User: What is the target, and where is the site?

Model: It is a DUF2188 domain-containing protein from Luteibacter, possibly just one domain of it. The site spans several strands and their neighboring loops.

User: Here is the target sequence: MQRTTLYLPFTTSPRGVWNVRRNADIIGQFPTRDEAMRHALSMIESITVHGGQPVDLKVEDEDGTWHLAELPEVTRRRI

And the starting antibody Fv: VH: QVQLQQSGPDVVRPGVSVKISCKGSGYTFTDHNIHWVKQSHAKSLEWIGVILTRSGKTKYNQKFKGKAAITVDKSSSTAYLELARLTSEDSAIYYCASIDRRYDMAYWGQGTSVTVSS VL: DIVLTQSPATLSVTPGDSVSLSCRASQTVEIDLHWYQQKSHESPRLLIKYITELMSGIPSRFSGSGSGTDFTLSINSVETEDFGMYFCQQRDKKNRTFGAGTKLELK

Structure prediction before any mutation:
């Protein structure tokens, strides 16, 4: 089964934008982390509903470590 | 015009220390971190470490702990790399680079040649 | 530490040829795989960030691809200004590591 991973890199610049990436491709840019996170969750719901494919969300913390995000109850039922 | 200007080449004896400077201009120096990278002729690039220019906190490649010390002077927009107890293995070109984590900005200094001769 | 293995070590080509440079990681890297160019007597220059994203000012003949452990830098129709060294680089929590590089040279 082919998996899609959404990535939310950490932004170290005070005025940098927050990117949401689908695999490597930027699919959204936002002024705040909260907005980027909301967009990522919305995309997970859309991909799960329309494609039925597993979707992971990985979030980079400020030390550069990627973590698998715990998804809301609705999106966790994608399996 | 972002520039990172490094100090000139050094030829030194084994056992002494050297301190390399890296002066940033054309941008807000404390908005980005300064990395140091070693390049020897026979080897690929080796990351030495990074200094968070706003806080002065550092993170090092374990290989260079005890060899390298990275500092910053915010008032002069200058980062420094000090290399201790030099041996011939330390002969290399040393680069500073101003990079943020997302690589929105990635500029490199011109490099500083260090030659350790007996 | 994650080891990056680049192949071939040297790639001899004529301008106009299209080429692919390989970078293989010893462990899965997420999207933190980046490509640098270094021409003779110059500093490294970031070409591609996050596997596929060209830096500003980089010609569109450069492209990046791959996932997991296998990554490729492609140059469509090599120009004489492209000769030099190409390094892949990864970032993890503890370290940043570079491949040994591929030298792109005139045949």
């Amino acid at each position: 089964m082919q998996r899609t991973t959404l990535y939310l890199p950490f932004t170290t610049s005070p005025r940098g934008v927050w990117n949401v990436r689908r695999n490597a491709d930027i699919i959204g840019q936002f002024p705040t982390r909260d907005e980027a996170m909301r967009h990522a969750l919305s995309m997970i719901e859309s991909i799960t509903v329309h494609g039925g494919q597993p979707v992971d969300l990985k979030v980079e913390d400020e030390d550069g470590t990627w973590h698998l995000a715990e998804l809301p109850e609705v999106t966790r039922r994608r399996i | 015009q972002v520039q990172l200007q490094q100090s000139g080449p050094d030829v030194v004896r084994p056992g002494v220390s050297v301190k390399i400077s890296c002066k940033g201009s054309g941008y807000t120096f404390t908005d980005h971190n300064i990395h140091w990278v070693k390049q020897s002729h026979a080897k690929s690039l080796e990351w030495i470490g990074v200094i968070l220019t706003r806080s002065g906190k550092t993170k090092y490649n374990q290989k260079f702990k005890g060899k390298a010390a990275i500092t910053v002077d915010k008032s002069s927009s200058t980062a420094y790399l000090e290399l201790a107890r030099l041996t011939s293995e330390d002969s290399a070109i040393y680069y500073c680079a101003s990079i943020d984590r997302r690589y929105d900005m990635a500029y490199w200094g011109q490099g500083t040649s260090v030659t350790v001769s007996s | 530490d994650i080891v990056l293995t680049q192949s071939p070590a040297t790639l001899s080509v004529t301008p106009g040829d299209s080429v692919s440079l390989s970078c293989r990681a010893s462990q899965t890297v997420e999207i933190d795989l980046h490509w640098y160019q270094q021409k003779s007597h110059e500093s490294p220059r970031l070409l591609i960030k996050y596997i596929t994203e060209l830096m500003s000012g980089i010609p569109s003949r450069f492209s990046g691809s791959g996932s997991g452990t296998d990554f490729t830098l492609s140059i469509n129709s090599v120009e004489t200004e492209d000769f030099g060294m190409y390094f892949c680089q990864q970032r993890d929590k503890k370290n940043r590591t570079f491949g040994a590089g591929t030298k792109l040279e005139l045949k």

Model: Numbering runs sequentially along each chain, and "heavy" or "light" always marks an antibody residue. All structures and binding effects here are computed, not observed. The starting design has no reliable pose, so its contacts are unknown.

User: Assess whether light E30D, in CDR-L1, damages binding to the target.

Model: It doesn't; predicted binding is stable, and the starting design stays. Asp30 hydrogen-bonds to target Tyr7 and forms a salt bridge with target Lys58. It probably just preserves what glutamate's charge offers.

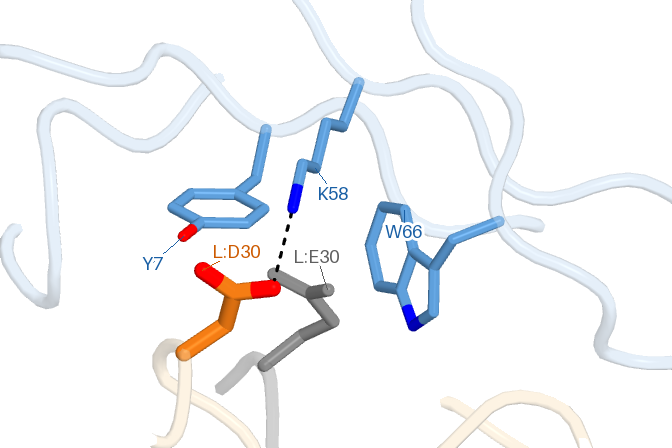
Light E30D near target Tyr7, Lys58 and Trp66, with the old side chain gray, the new one orange and target residues blue. Only one of the repeated predictions is pictured each time, with dashes for its possible hydrogen bonds; the discussion ignores those that don't recur across predictions.

User: Does light I31F, next door, represent an improvement?

Model: No, a predicted regression. The pose remains uncertain, so contacts cannot explain it, though the ring may be too bulky.

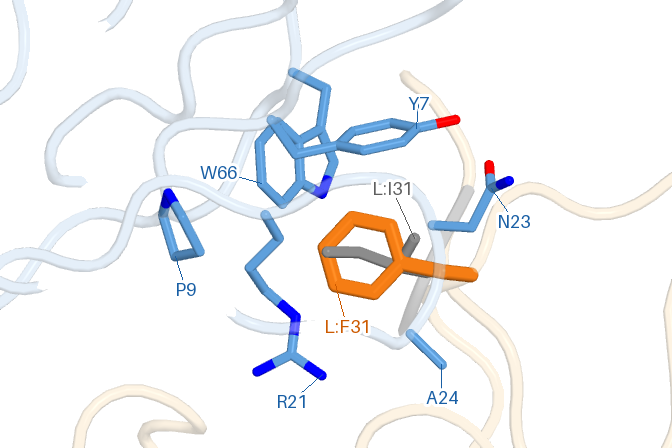
Light I31F with target Tyr7, Arg21, Asn23 and Ala24.

User: In what direction, if any, would light E30V move binding?

Model: Downward, in the prediction, again without a dependable pose. Since aspartate is tolerated and valine is not, this position seems to want a negative charge.

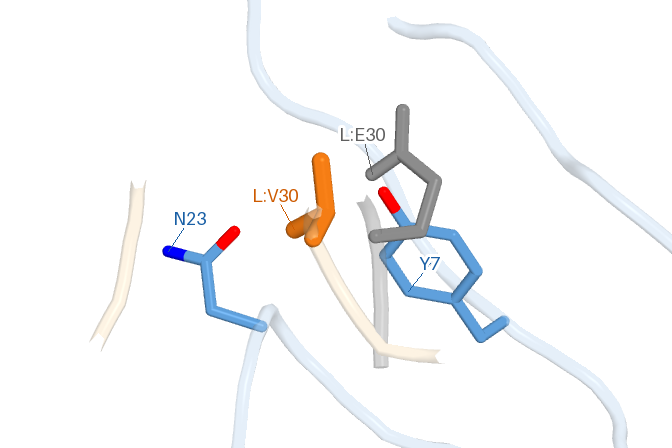
Light E30V near target Tyr7 and Asn23, with the old binder laid onto the new pose.

User: Assess whether heavy D100I, trading acid for hydrocarbon in CDR-H3, does damage.

Model: It doesn't; computed binding holds about level. Neither version settles on the target, so little can be inferred, and the swap is left behind.

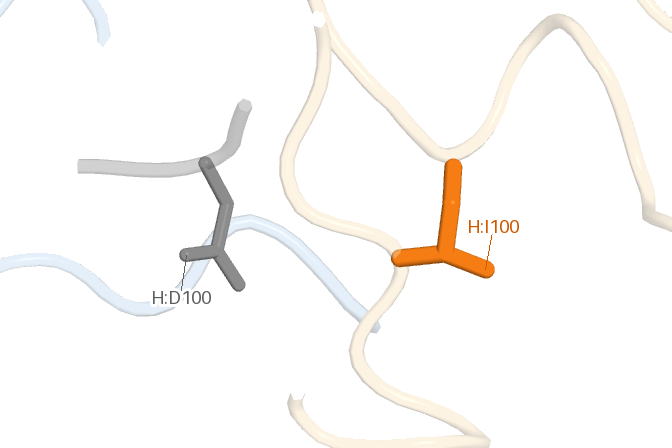
Heavy D100I, with the old binder laid onto the new pose and no target residue close enough to draw.

User: Is light T52K an improvement? That CDR-L2 threonine has no established contacts.

Model: Yes, a predicted improvement, making this mutant the best design so far. Lys52 rests against target Ala24 and forms a salt bridge with target Asp25. Its length and positive charge plausibly supply an anchor that threonine cannot.

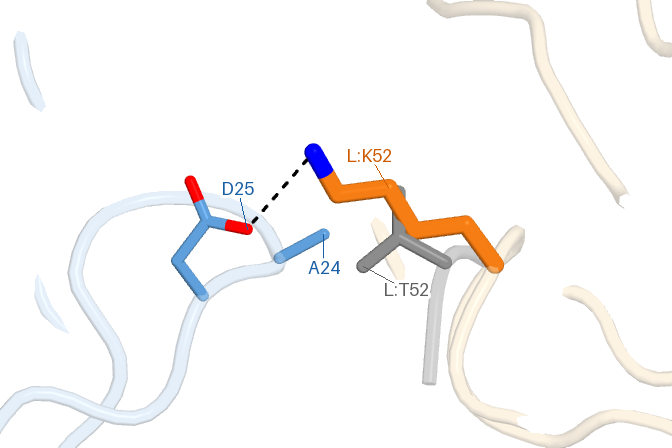
Light T52K with target Ala24 and Asp25.

User: Which way would light K93N move binding? This CDR-L3 lysine only grazes target Thr65 and Trp66.

Model: Upward, as modelled, and the swap is kept. Asn93 sits against target Thr65 and hydrogen-bonds to the backbone of target Trp66; a short amide seems well suited to that strand. Elsewhere, light Lys49 leaves the like-charged target Arg21, while heavy Arg102 approaches target Arg15.

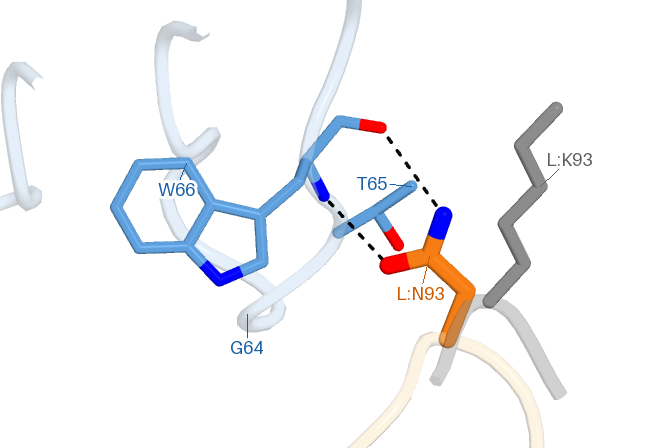
Light K93N with target Gly64, Thr65 and Trp66.

User: Assess whether light I31S is damaging. Ile31 now nestles against target Tyr7, Asn23 and Ala24.

Model: It is; predicted binding suffers, and the pose becomes unreliable. With serine and phenylalanine both faring worse, a medium-sized hydrophobic side chain appears to fit best.

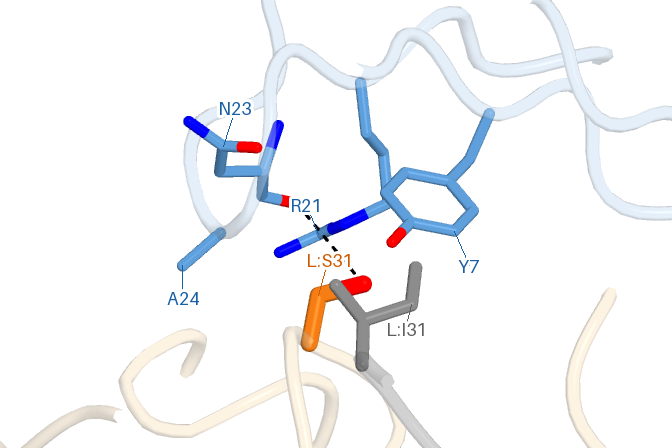
Light I31S with target Tyr7, Arg21, Asn23 and Ala24.

User: Does heavy R102D represent an improvement? This CDR-H3 arginine lies against target Arg15 and Gly16, positive beside positive.

Model: Yes, a computed improvement, and it carries forward. Asp102 touches target Pro9, hydrogen-bonds to target Asn19 and forms a salt bridge with target Arg21. Turning repulsion into attraction likely outweighs the costs: heavy Arg101 loses its bridge to target Glu60, and light Lys49 nears target Arg21 again. Heavy Ile99 also meets target Thr12.

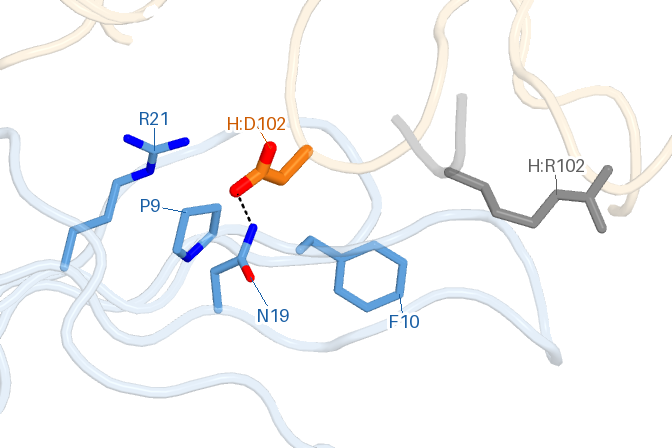
Heavy R102D near target Pro9, Asn19 and Arg21, with the old binder laid onto the new pose.

User: In what direction would heavy L52N with light E53D move binding? Leu52, in CDR-H2, leans on target Glu62 and Asp63; Glu53, in CDR-L2, pairs with target Arg21.

Model: Downward, by prediction. Asp53 keeps the salt bridge, but Asn52 makes no lasting contact. Heavy Asp102 also loses target Arg21, heavy Lys59 loses target Thr65, and heavy Ile99 leaves target Thr12. Lost packing may contribute, but neither swap can be blamed alone.

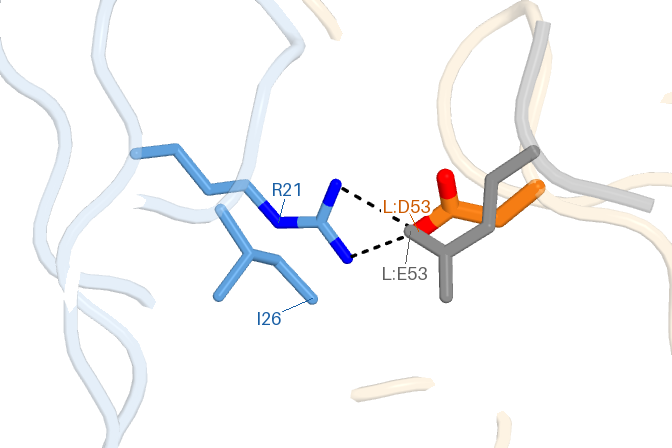
Light E53D with target Arg21 and Ile26.

User: Assess whether heavy K59T does damage. This CDR-H2 lysine hydrogen-bonds to target Thr65.

Model: It does; modelled binding suffers. Thr59 has no stable contact, and light Asn93 stops resting against target Trp66. Threonine is probably too short to span the gap.

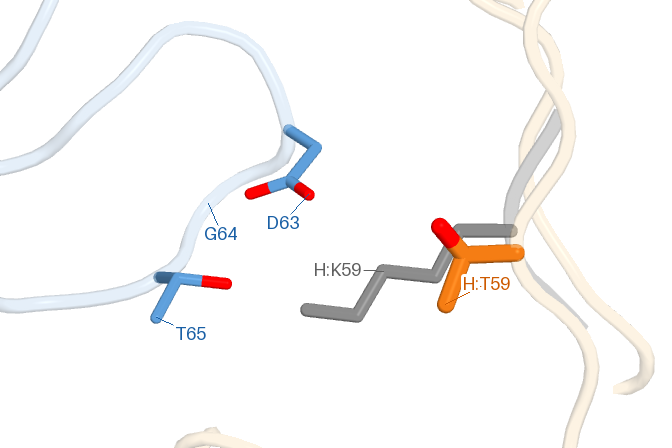
Heavy K59T with target Asp63, Gly64 and Thr65.

User: Is light Y50D with light E53W an improvement? Both CDR-L2 residues meet target Arg21, Tyr50 through packing and Glu53 through a salt bridge.

Model: No, a predicted regression. Asp50 takes over the bridge, while Trp53 hydrogen-bonds to the backbone of target Ala24 and lies against target Asp25. Heavy Asp102 gains a hydrogen bond to target Thr11 but loses target Arg21, and heavy Ile99 leaves target Thr12. Rearranging the partners around that arginine may be the cost, though the swaps cannot be separated.

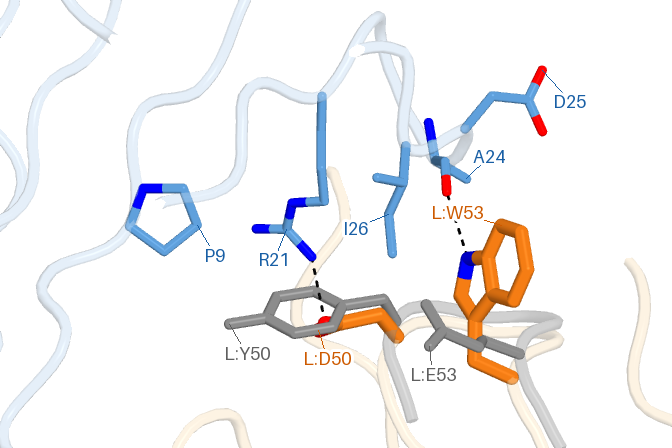
Light Y50D and E53W with target Arg21, Ala24, Asp25 and Ile26.

User: Where would heavy R101K with light N93I take binding? Arg101, in CDR-H3, skims target Phe10, Thr11, Thr12 and Val17. Asn93 touches target Thr65 and Trp66, bonding to the latter's backbone.

Model: Downward, as computed. The backbone of Lys101 hydrogen-bonds to target Thr11, and heavy Tyr103 reaches target Glu60 and Gly64, but Ile93 only brushes the strand. Its side chain cannot hydrogen-bond, a plausible cause that this double mutant does not isolate.

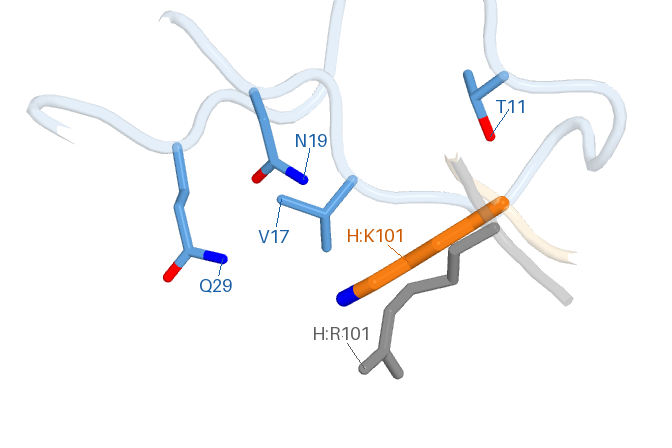
Heavy R101K with target Thr11, Val17, Asn19 and Gln29.

User: Assess whether light R91K is damaging. This CDR-L3 arginine forms a salt bridge with target Glu60.

Model: It isn't; predicted binding improves, giving a new best design so far. Lys91 keeps the bridge and adds a hydrogen bond to the backbone of target Gly64, perhaps because its smaller tip fits better. Light Ile31 gains target Trp66 and light Lys49 withdraws from target Arg21, although light Asp32 now sits near the like-charged target Glu60.

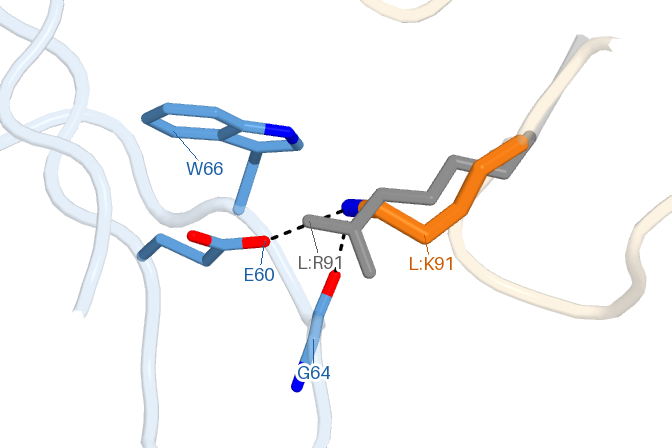
Light R91K with target Glu60, Gly64 and Trp66.

User: Does light N93R represent an improvement? Asn93 still touches target Thr65 and bonds to the backbone of target Trp66.

Model: No, a modelled regression, and the pose shifts. Arg93 makes only glancing contact with target Asp63, Gly64 and Thr65. Some contacts appear elsewhere, but heavy Asp31 loses target Thr12, and heavy Asn33 and Leu52 lose target Glu62. Like lysine, arginine seems too long for the backbone bond that asparagine makes.

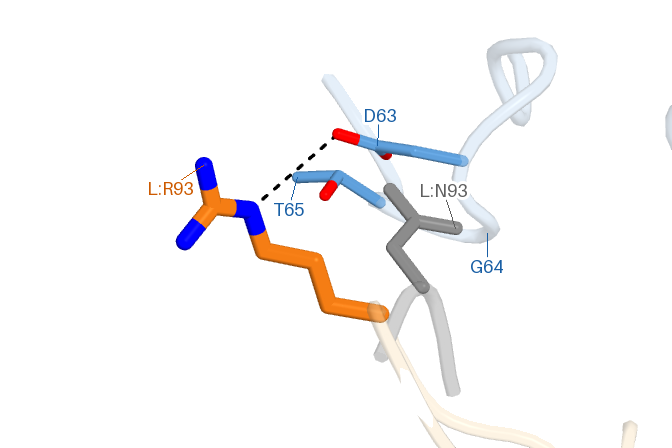
Light N93R near target Asp63, Gly64 and Thr65, with the old binder laid onto the new pose.

User: In what direction, if any, would heavy L52I move binding? Leu52 rests on target Glu62 and Asp63.

Model: No direction; predicted binding stays put, and leucine remains. Ile52 covers the same residues, suggesting that either branched shape serves.

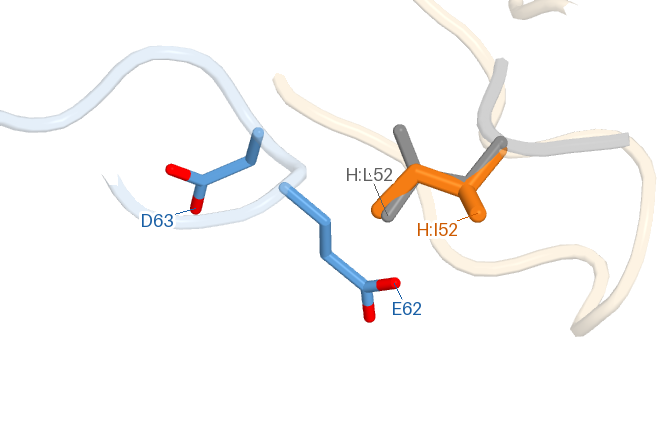
Heavy L52I with target Glu62 and Asp63.

User: Assess whether heavy Y103L with light D32E does damage. Tyr103, in CDR-H3, contacts target Ser13, Arg15 and Gly16. Asp32, in CDR-L1, hydrogen-bonds to target Trp66 near target Glu60.

Model: It doesn't; computed binding improves, and both swaps are kept. Leu103 retains target Ser13 and Gly16. Glu32 keeps the hydrogen bond and the nearby like charge, and now also lies against target Trp66. Light Ile31 loses that tryptophan, and heavy Asn33 loses its bond to target Glu62. Glutamate's extra reach may help, but the credit belongs to the pair.

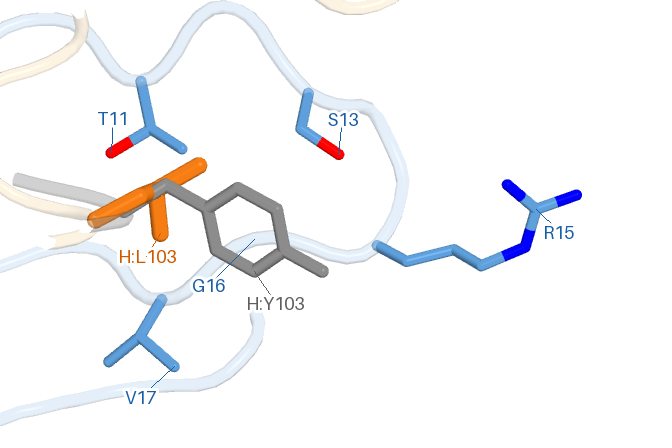
Heavy Y103L with target Thr11, Ser13, Arg15, Gly16 and Val17.

User: Is light E53P an improvement? Glu53 has its salt bridge with target Arg21.

Model: No, a predicted regression. Pro53 scarcely reaches target Arg21 and Ala24, and light Ile31 loses target Ala24. The missing charge is a likely cause, and proline may also constrain the loop.

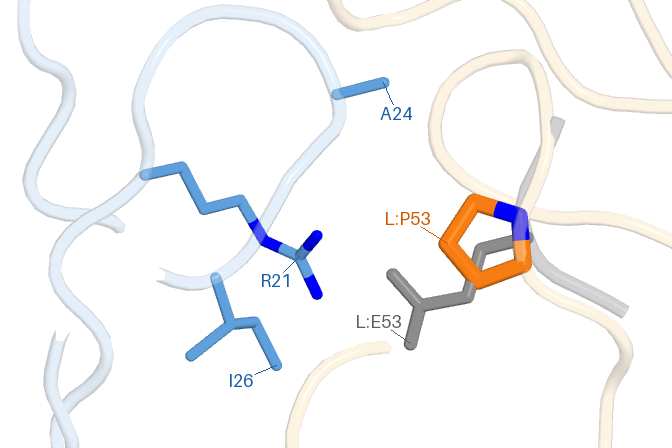
Light E53P with target Arg21, Ala24 and Ile26.

User: Which design is best overall?

Model: The one combining heavy R102D and Y103L with light D32E, T52K, R91K and K93N. It is predicted to bind far better than the start, with a confidently modelled interface.

Its sequence is: VH: QVQLQQSGPDVVRPGVSVKISCKGSGYTFTDHNIHWVKQSHAKSLEWIGVILTRSGKTKYNQKFKGKAAITVDKSSSTAYLELARLTSEDSAIYYCASIDRDLDMAYWGQGTSVTVSS VL: DIVLTQSPATLSVTPGDSVSLSCRASQTVEIELHWYQQKSHESPRLLIKYIKELMSGIPSRFSGSGSGTDFTLSINSVETEDFGMYFCQQKDNKNRTFGAGTKLELK

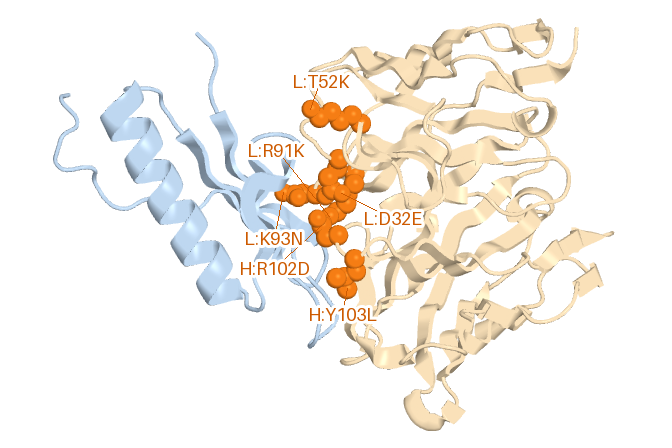
The whole final complex, with the target pale blue, the binder pale orange and side chains that differ from the start as orange spheres.

User: What does this target want from a binder?

Model: The predictions favor matched charges. Acids at heavy 102 and light 53 pair with target Arg21, while light Tyr50 lies against it. An acid at light 30 meets target Lys58 and Tyr7, and heavy Asp31 meets target Arg15. Lysines at light 52, light 91 and heavy 57 answer target Asp25, Glu60 and Asp63, respectively.

They also favor polar groups with the right reach: light Asn93 for the backbone of target Trp66, light Glu32 for that same tryptophan, heavy Lys59 for target Thr65 and heavy Asp100 for target Thr12. Medium-sized hydrophobic side chains suit light 31, heavy 52 and, less certainly, heavy 103.

The changes to avoid, by these predictions, are arginine at heavy 102, long basic residues at light 93, a tiny or bulky residue at light 31, shortening heavy Lys59, and removing the acid at light 30 or 53.